# Around a Helix-End Arginine: Antibody Contacts on a bAvd-like Protein

One arginine sits where a helix of the target gives way to a loop, and both chains of an antibody gather around it. Its long side chain carries a positive charge, yet also offers a greasy stem for packing. The target is a bAvd-like domain-containing protein from the unclassified Parcubacteria group, and the binder is an Fv, a paired VH and VL.

Target sequence: MLDYADLVIFQKTYDLTLRMYPVISRFPKNQRYVLGQRIENILVSMILDIVEINKERGRDRSIKMKVLSDNLDDLKVLVRLAKDLRFISIKKYAIFIEKISEIGKLLGGWQKTLI

Starting design: VH: QVQLVESGPGLVQPSQSLSITCTVSGFSLTDFRVHWVRQSPGKGLEWLGVIFANGQADYNAAFISRLSITKDNSKSQVFFKMNSLQPNDTAVYYCDRTDDDDDVMDYWGQGTLVTVSA VL: DVLMTQSPLSLPVSLGDQASISCRSSQTSQGTLPSDFLEWYLQKPGQSPKLLIYKASNRAYGVPDRFSGSGSGTDFTLKISRVEAEDLGVYYCFQSFQGSNTFGGGTKLEIK

Co-folded model of the target and the binder:
């Protein structure tokens, strides 16, 4: 079993979180407490889910992978909303969506190796 | 070429309102944020507020009761209005630009001196 | 608000000296100030402030490599490896964490 820090999916998710936190901190004040906080919570949850998935086996692992997949989908929607509301630029949106899609591909590959 | 130019009244009487216009060129106000900062001998640099690309504004809590920042995207102008000026509001007032992503004040106007007479 | 305390207030130097300017933040809601929110600005005489360093250690476009920023937590440092005449002026740190936006009091770099 690899340590979670050696997993590419962990490294990419952690890097995305580091890149997004300062951007979210710069949202308009009112939206930081609603949209910004929701995005931050999803990012932290994804990091922790990867750590738990790495430790789990069987059905518990599959359940956690589904939760991670759902969080990725939610993140895509909320980042698009931030772009549509002009809290982030189109350029920054494209960068974040590419990184989210990369994580999604890694998760898909990881799911396939278990089943 | 990115440029910001502040235009203000120079002299303001106590208890009156201050209006400063920041005229921008070389970028669109729909894509960038504009911050306001002032500089006084007694307090140095003070951040006052920001107007976001979408027209929302956030303010320094110390100024929120008397400060309003608005803009007209089609005129490339940002409007700074501060009420109830007192002599300690004498300062050079700057507008500066940041982008939506890093919010780093990379371009500053030359500033406009506003003196509040005693 | 997060308070930023700079030291020294005045730093007399000879040309070619190394200079070191300190900036200390008060505690944030997270205990420390994340480096992503720490910037350094230089205001030369008669000019507007200009960005030198962002994210505590990244040089802005066109800033010479004799300028370096470092630090984390509550303590941040700007160093100039060899002071040149064009470096003279007032240096300000700035933080923008969680909607608190505050400048340090400034450090005047001047010829002794």
């Amino acid at each position: 079993m690899l340590d979670y820090a050696d997993l590419v999916i962990f490294q990419k998710t952690y890097d995305l979180t580091l890149r997004m936190y300062p951007v979210i901190s710069r949202f308009p004040k009112n939206q930081r407490y609603v949209l910004g906080q929701r995005i931050e919570n999803i990012l932290v949850s994804m990091i922790l889910d990867i750590v738990e998935i790495n430790k789990e086996r069987g059905r518990d692992r599959s359940i956690k992978m589904k939760v991670l997949s759902d969080n990725l989908d939610d993140l895509k929607v909320l980042v698009r909303l931030a772009k549509d509301l002009r809290f982030i630029s189109i350029k920054k949106y494209a960068i974040f969506i590419e990184k989210i899609s990369e994580i999604g591909k890694l998760l898909g590959g990881w799911q396939k190796t278990l089943i | 070429q990115v440029q910001l130019v502040e235009s203000g009244p120079g002299l303001v009487q106590p208890s009156q309102s201050l209006s400063i216009t920041c005229t921008v060129s070389g970028f669109s106000l729909t894509d960038f944020r504009v911050h306001w900062v002032r500089q006084s001998p007694g307090k140095g640099l003070e951040w006052l507020g920001v107007i976001f690309a979408n027209g929302q504004a956030d303010y320094n809590a110390a100024f929120i009761s008397r400060l309003s920042i608005t803009k007209d995207n089609s005129k490339s102008q940002v409007f700074f209005k501060m009420n109830s000026l007192q002599p300690n509001d004498t300062a050079v007032y700057y507008c500066d630009r940041t982008d939506d992503d890093d919010d780093v004040m990379d371009y500053w106007g030359q500033g406009t001196l506003v003196t509040v007479s005693a | 608000d997060v308070l930023m305390t700079q030291s020294p207030l005045s730093l007399p130097v000879s040309l070619g000296d190394q200079a070191s300017i300190s900036c200390r933040s008060s505690q944030t809601s997270q205990g420390t100030l994340p480096s992503d929110f720490l910037e350094w600005y230089l205001q030369k005489p008669g000019q507007s402030p200009k960005l030198l360093i962002y994210k505590a250690s990244n040089r802005a476009y066109g800033v010479p490599d004799r300028f370096s920023g470092s630090g984390s937590g509550t303590d941040f440092t700007l160093k100039i490896s060899r002071v040149e005449a064009e470096d003279l002026g007032v240096y300000y740190c700035f933080q923008s964490f969680q909607g608190s936006n505050t400048f340090g009091g400034g450090t005047k770099l001047e010829i002794k």

Binder residues carry the prefix H: or L:, numbered sequentially along each chain; residues without a prefix belong to the target. The arginine is Arg26. In the starting model, H:Arg33 bonds through its side chain to the backbone of Arg26 and Phe87, while L:Phe37 and H:Asp103 pack against Arg26.

Every structure and binding effect here comes from computation, not from an experiment. Each mutant is compared with the working design, and replaces it only if predicted to bind better; otherwise its swaps are dropped.

## CDR-H2 along the Phe27 loop

The first mutant combines H:Phe52→Met and H:Asn54→Glu. H:Phe52 lays its ring on Phe27 and Pro28, while the side chain of H:Asn54 hydrogen-bonds to the backbone of Leu85 and packs on Arg86. Predicted binding is much weaker. The model no longer settles on a dependable placement, so there are no new contacts to read. Losing the aromatic ring beside Phe27 may contribute, but the pair can't be separated.

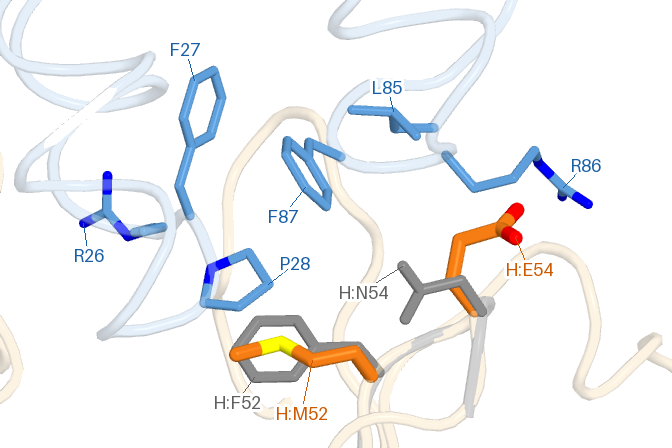
H:Phe52→Met and H:Asn54→Glu, laid onto the earlier pose near Phe27, Pro28, Leu85 and Arg86; old side chains are gray, new ones orange and target residues blue. Only one of the repeated predictions is pictured each time, with dashes for its possible hydrogen bonds; only those that persist from model to model count as bonds in the text.

Two more swaps follow: H:Gln56→Ala and H:Asp103→Asn. H:Gln56 packs on Pro28 and hydrogen-bonds to Gln31; H:Asp103 packs on Arg26. This mutant underperforms in silico. H:Ala56 still rests on Pro28 and H:Asn103 on Arg26, but the bond to Gln31 is gone, which alanine's side chain cannot replace. That is the likelier cost, though the loss of negative charge at H:103 could matter too.

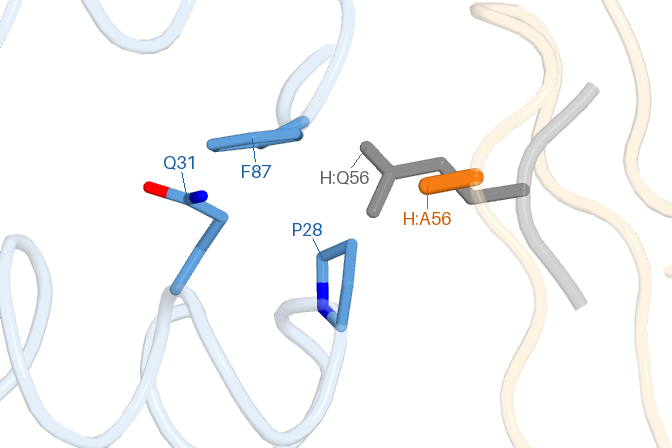
H:Gln56→Ala beside Pro28, Gln31 and Phe87.

## The flanks at Arg86 and Ser25

Here H:Asp31→Gly joins L:Phe37→Tyr. H:Asp31 forms a salt bridge with Arg86, and L:Phe37 packs on Pro22, Ser25 and Arg26. The mutant is predicted to bind worse than the working design. L:Tyr37 keeps all three packing contacts, whereas H:Gly31 has no lasting contact with the target. The missing salt bridge is therefore the more probable cause, but not a proven one.

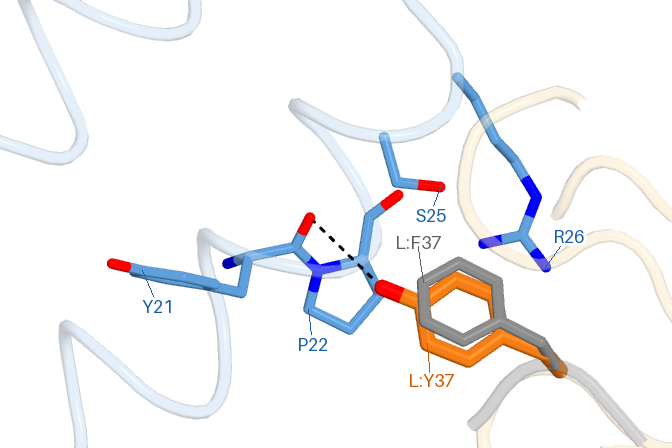
L:Phe37→Tyr beside Pro22, Ser25 and Arg26.

H:Asn54→Arg is paired with L:Ser96→Asn. H:Asn54 bonds to the Leu85 backbone and packs on Arg86, while L:Ser96 only grazes Ser25 and Arg26. Together the swaps are predicted to destabilize the complex. H:Arg54 packs on Leu85 without the hydrogen bond, and L:Asn96 makes just a slight contact with Arg26. The lost bond at H:54 probably hurts more than the small change at L:96.

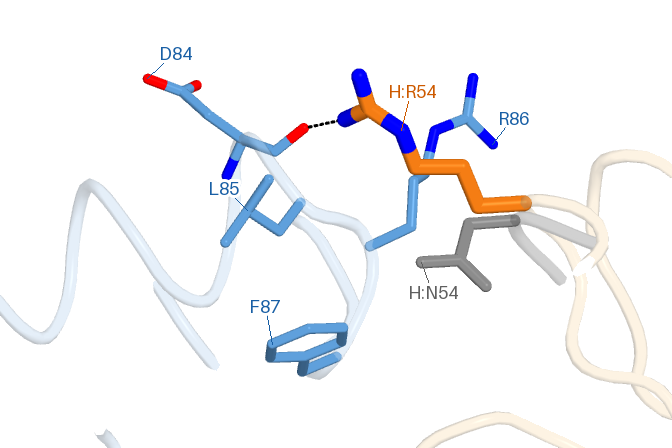
H:Asn54→Arg beside Leu85, Arg86 and Phe87.

## CDR-H3 over Arg26 and the lysines

The next mutant carries H:Asp100→Lys and H:Asp103→Tyr. H:Asp100 sits at the edge of the interface with only a faint contact to Ser89, and H:Asp103 packs on Arg26. Predicted binding is stronger, so both swaps carry forward. H:Lys100 now packs on Ser89, and H:Tyr103 covers Val23 as well as Arg26, although H:Asn54 gives up its packing on Arg86. The larger aromatic side chain likely helps by reaching nonpolar Val23, but the share owed to each swap is unknown.

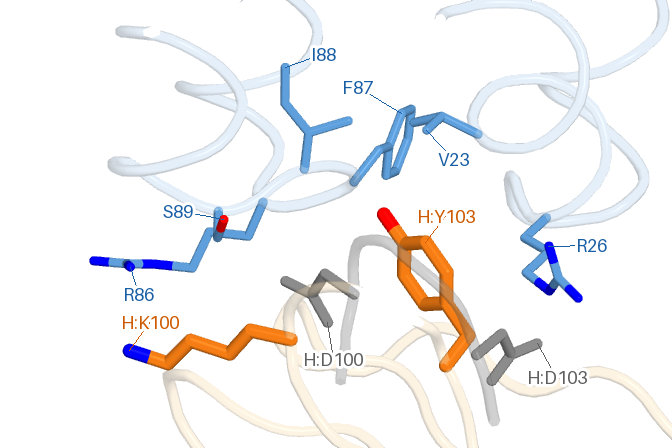
H:Asp103→Tyr and H:Asp100→Lys beside Val23, Arg26 and Ser89.

On that background come H:Asp101→Glu and L:Gln98→Lys. H:Asp101 has a salt bridge with Lys91 and a backbone hydrogen bond to Lys92; L:Gln98 uses its backbone to bond to Ser25. This mutant outperforms the working design in silico, and both swaps are kept. H:Glu101 shifts its salt bridge to Lys92, keeps the backbone bond there and adds a hydrogen bond to Ser89. The L:Lys98 backbone bonds to Ser25 and Arg32, while L:Gln30 loses its bond to Tyr21. Glutamate's extra length may help it engage Lys92, though L:Lys98 could share the credit.

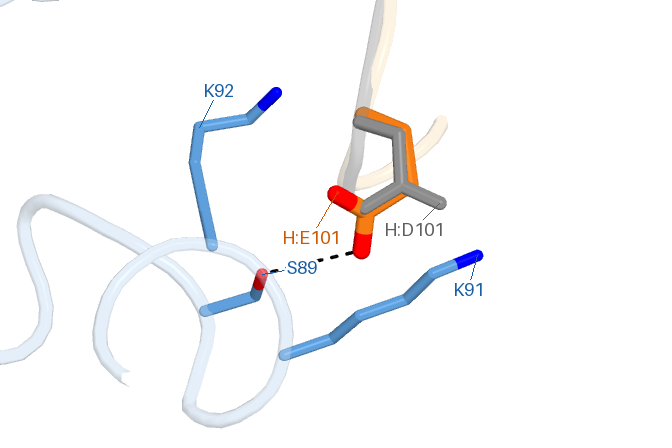
H:Asp101→Glu beside Ser89, Lys91 and Lys92.

H:Tyr103→Asp now comes with L:Phe37→Trp. H:Tyr103 packs on Val23 and Arg26; L:Phe37 packs on Pro22, Ser25 and Arg26. The pair is predicted to bind far worse. H:Asp103 loses Val23 but gains a backbone bond to Arg26, and L:Trp37 loses Ser25. Elsewhere, L:Glu39 gains a salt bridge with Arg26, while H:Glu101 loses its own with Lys92. Giving up the tyrosine's aromatic surface is a plausible cause, with the tryptophan also under suspicion.

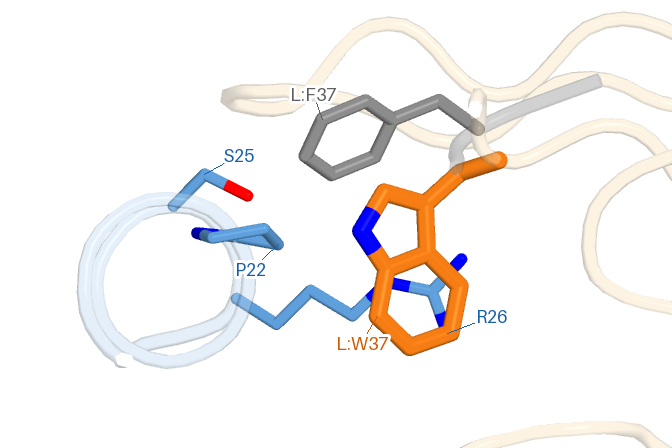
L:Phe37→Trp beside Pro22, Ser25 and Arg26.

The same H:Tyr103→Asp swap appears with H:Ala53→Asp. H:Tyr103 covers Val23 and Arg26, while H:Ala53 is only in marginal reach of Arg86. The computed complex is again strongly destabilized. H:Asp103 gains a salt bridge with Arg26 but loses Val23, and H:Asp53 has no more contact than alanine had. One charge pair apparently doesn't make up for the lost aromatic packing.

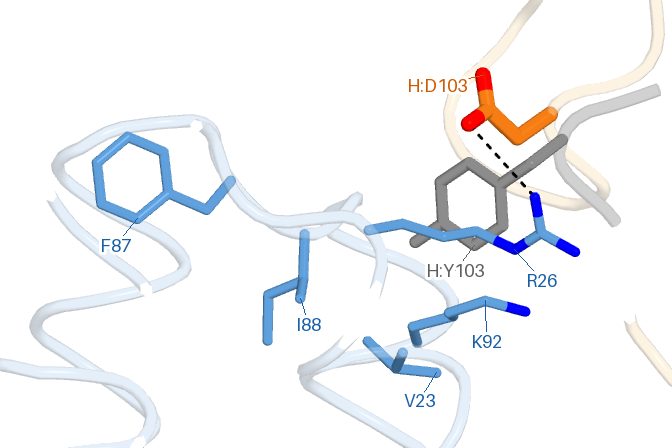
H:Tyr103→Asp beside Val23, Arg26 and Lys92.

## The rims: H2, L1 and L3

H:Ala53→Ile is tested with L:Lys98→Arg. H:Ala53 lies near Arg86 with little contact, and the backbone of L:Lys98 bonds to Ser25 and Arg32. The mutant is predicted to bind worse, even though H:Ile53 packs on Arg86 and L:Arg98 keeps both backbone bonds and adds a salt bridge with Glu40. These contacts only grow, so they don't explain the result.

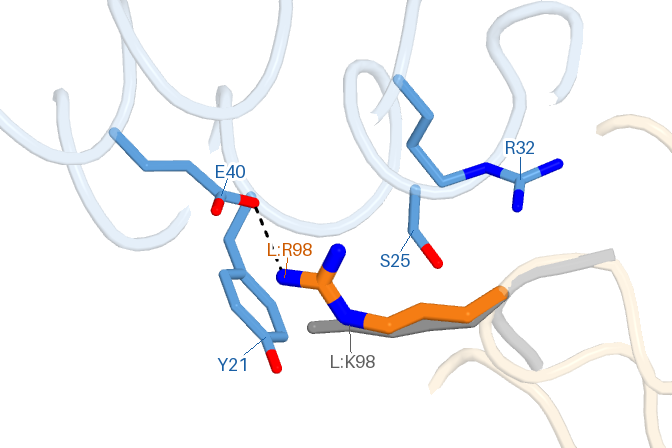
L:Lys98→Arg beside Ser25, Arg32 and Glu40.

In another mutant, H:Glu101→Tyr meets L:Phe37→Leu. H:Glu101 holds Ser89 and Lys92, and L:Phe37 packs on Pro22, Ser25 and Arg26. Predicted binding is much weaker, and the modelled pose is too uncertain to yield contacts. Tyrosine lacks the negative charge that pairs with Lys92, a likely handicap, but leucine also removes an aromatic ring.

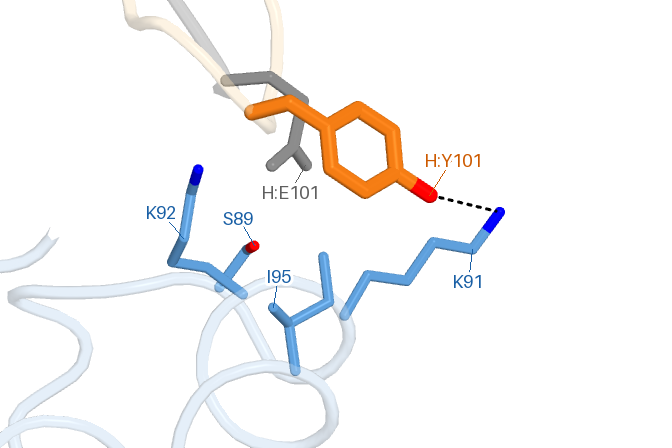
H:Glu101→Tyr beside Ser89, Lys91 and Lys92.

H:Gln56→Leu and L:Gly99→His change two rims at once. H:Gln56 packs on Pro28 and bonds to Gln31, while L:Gly99 lightly meets Ser25 and Arg32. In silico, the mutant underperforms by a wide margin. H:Leu56 packs on Pro28 and Phe87 but cannot hydrogen-bond to Gln31. L:His99 gains bonds to the backbone of Ser25 and Phe27 and packs on Lys29 and Arg32; meanwhile H:Lys100 leaves Ser89. The lost Gln31 bond is one probable cost, despite the new contacts.

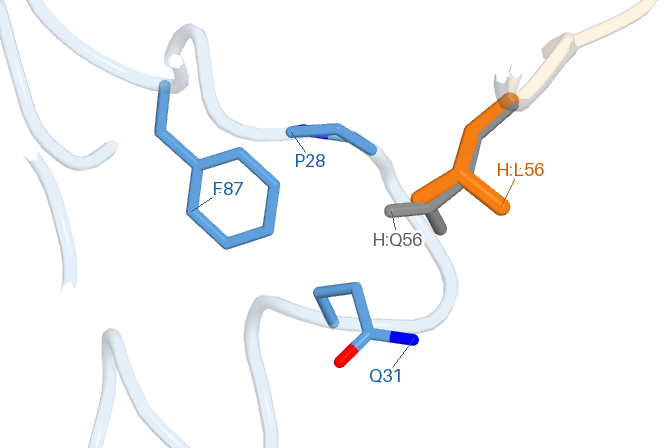
H:Gln56→Leu beside Pro28, Gln31 and Phe87.

H:Phe52→Asp is combined with H:Asp102→Gln. H:Phe52 packs on Phe27 and Pro28; H:Asp102 has slight contact with Arg26. The complex is predicted to be far less stable, with no reliable placement to inspect. A charged side chain is a poor stand-in for an aromatic one beside Phe27 and Pro28, which may explain much of the loss.

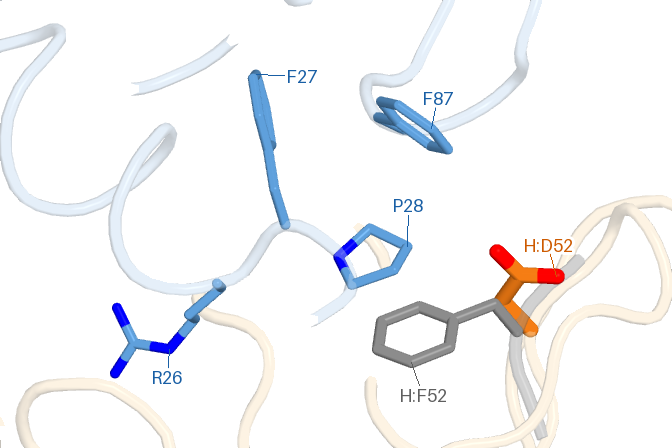
H:Phe52→Asp, laid onto the earlier pose beside Phe27 and Pro28.

## Around Val23, Arg26 and Pro22

H:Tyr103→Ser arrives with L:Phe37→Tyr. H:Tyr103 spans Val23 and Arg26, and L:Phe37 touches Pro22, Ser25 and Arg26. Predicted binding is far weaker. H:Ser103 reaches only Arg26, L:Tyr37 only Pro22, and the H:Glu101 salt bridge with Lys92 disappears. Serine's small side chain probably leaves too little packing surface, though both positions lose contacts.

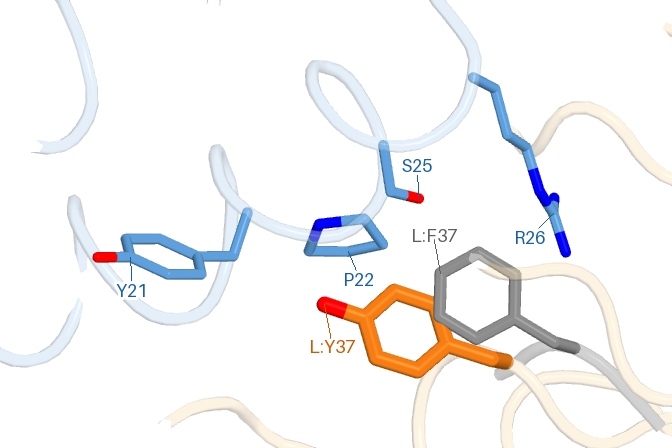
L:Phe37→Tyr beside Pro22, Ser25 and Arg26.

Next to it stands H:Tyr103→Ile with H:Ala53→Gly. H:Tyr103 packs on Val23 and Arg26, while H:Ala53 hardly meets Arg86. This mutant, too, is predicted to bind much worse. H:Ile103 keeps Arg26 but not Val23, H:Gly53 changes little, and L:Phe97 loses its packing on Tyr21. Isoleucine is greasy but not aromatic, so greasiness alone may not suffice at H:103.

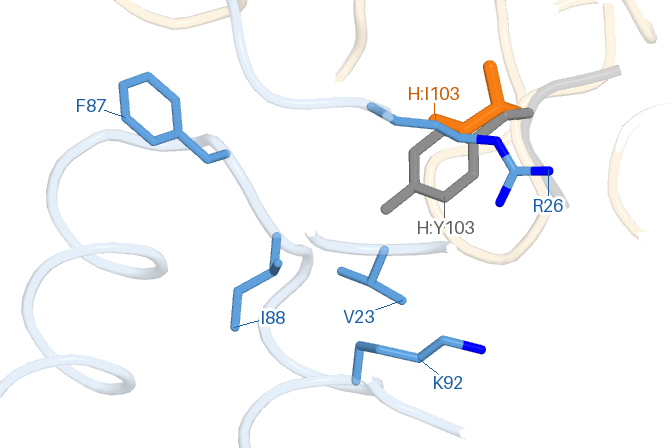
H:Tyr103→Ile beside Val23 and Arg26.

H:Asn54→Ser is joined by L:Phe37→Tyr. In the working design H:Asn54 has only light contact with Leu85, Arg86 and Phe87, and L:Phe37 packs on Pro22, Ser25 and Arg26. The mutant is predicted to bind worse. H:Ser54 packs on Phe87, and L:Tyr37 keeps its packing and gains a hydrogen bond to Ser25. However, H:Gln56 loses Gln31 and L:Phe97 loses Tyr21; those indirect losses may outweigh the local gains.

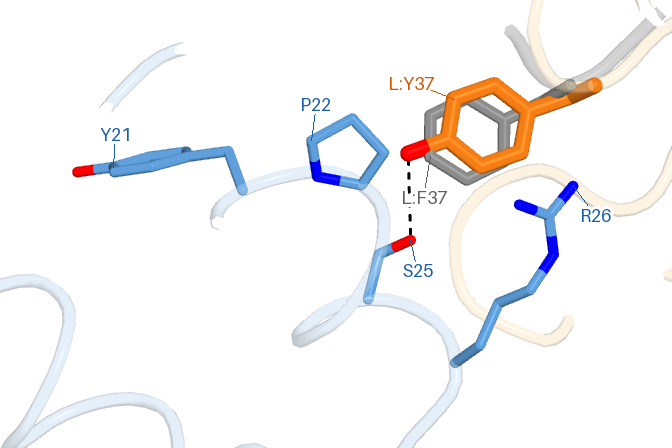
L:Phe37→Tyr beside Pro22, Ser25 and Arg26.

H:Glu101→Asp and H:Tyr103→Asp come together. H:Glu101 engages Ser89 and Lys92, while H:Tyr103 packs on Val23 and Arg26. The double mutant falls short of the working design in silico. H:Asp101 still bonds to Ser89 but only packs on Lys92, and H:Asp103 exchanges Val23 for a salt bridge with Arg26. Shorter, smaller side chains likely cost reach and packing here.

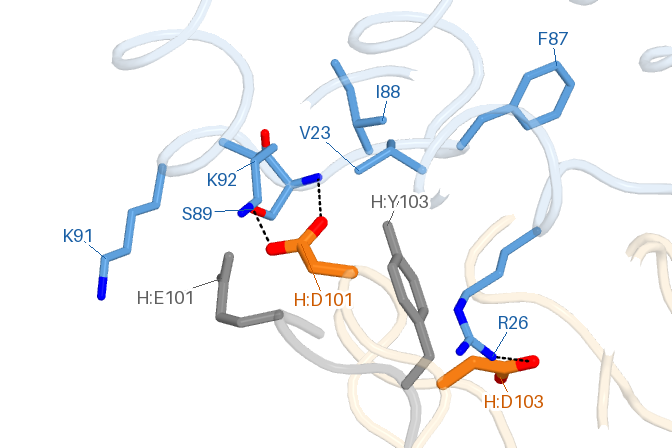
H:Glu101→Asp and H:Tyr103→Asp beside Val23, Arg26, Ser89 and Lys92.

## The heavy-chain edge at Arg86

H:Thr30→Ile and H:Ala53→Tyr both lie near Arg86, where the original residues make only slight contact. Predicted binding is much weaker. Yet the H:Ile30 backbone bonds to Arg86, and H:Tyr53 packs on Arg86 and Phe87. The added contacts offer no explanation for the loss.

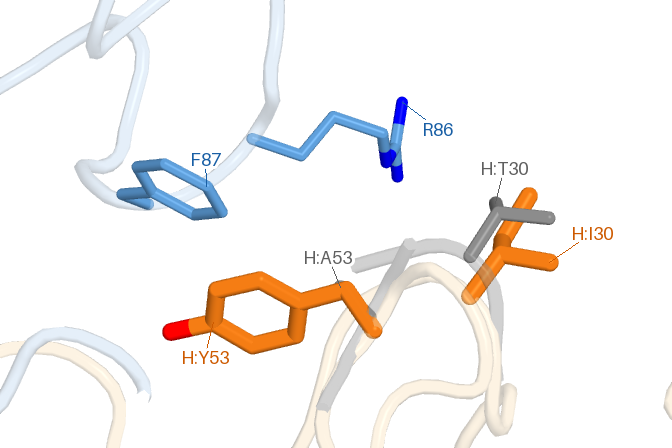
H:Ala53→Tyr and H:Thr30→Ile beside Arg86 and Phe87.

The best design overall is therefore the start plus H:Asp100→Lys, H:Asp103→Tyr, H:Asp101→Glu and L:Gln98→Lys, with a confident modelled interface and stronger predicted binding than the start.

Final design: VH: QVQLVESGPGLVQPSQSLSITCTVSGFSLTDFRVHWVRQSPGKGLEWLGVIFANGQADYNAAFISRLSITKDNSKSQVFFKMNSLQPNDTAVYYCDRTDKEDYVMDYWGQGTLVTVSA VL: DVLMTQSPLSLPVSLGDQASISCRSSQTSQGTLPSDFLEWYLQKPGQSPKLLIYKASNRAYGVPDRFSGSGSGTDFTLKISRVEAEDLGVYYCFQSFKGSNTFGGGTKLEIK

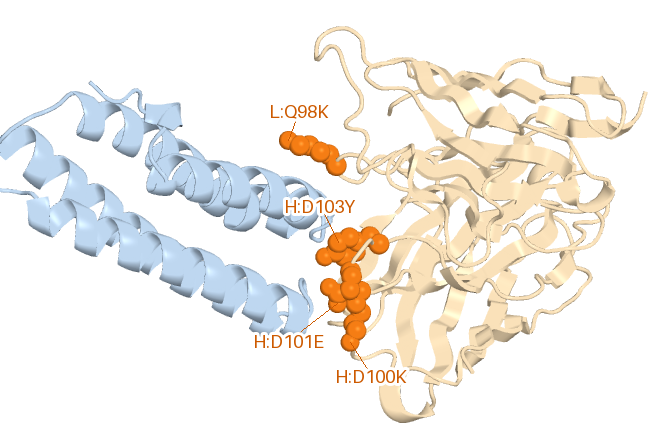
The whole final complex, target pale blue and binder pale orange, with the side chains that differ from the start as orange spheres.

## What this target wants from a binder

The predictions favor aromatic side chains at three positions: H:Phe52 on Phe27 and Pro28, L:Phe37 by Pro22 and Arg26, and H:Tyr103 across Val23 and Arg26. Every replacement tried there in the working design scores as a loss, except the original H:Asp103→Tyr gain. All were paired with other swaps, so the size of each effect stays uncertain.

At H:101 the predictions favor a negative charge with glutamate's reach toward Lys92. H:Gln56 appears worth keeping for its bond to Gln31, as does H:Asn54, whose Glu, Arg and Ser mutants all fall behind. H:Lys100 and L:Lys98 belong to the best design, but their separate contributions are unresolved.

What to avoid, on this evidence, is trading aromatic packing for a charge, even beside Arg26, or assuming that more contact means better binding. At H:53, Asp, Ile, Gly and Tyr all accompany losses, so the small alanine is the safer choice. H:Arg33, H:Asp58 and L:Asp36 also hold the modelled interface together, but no swap tests them.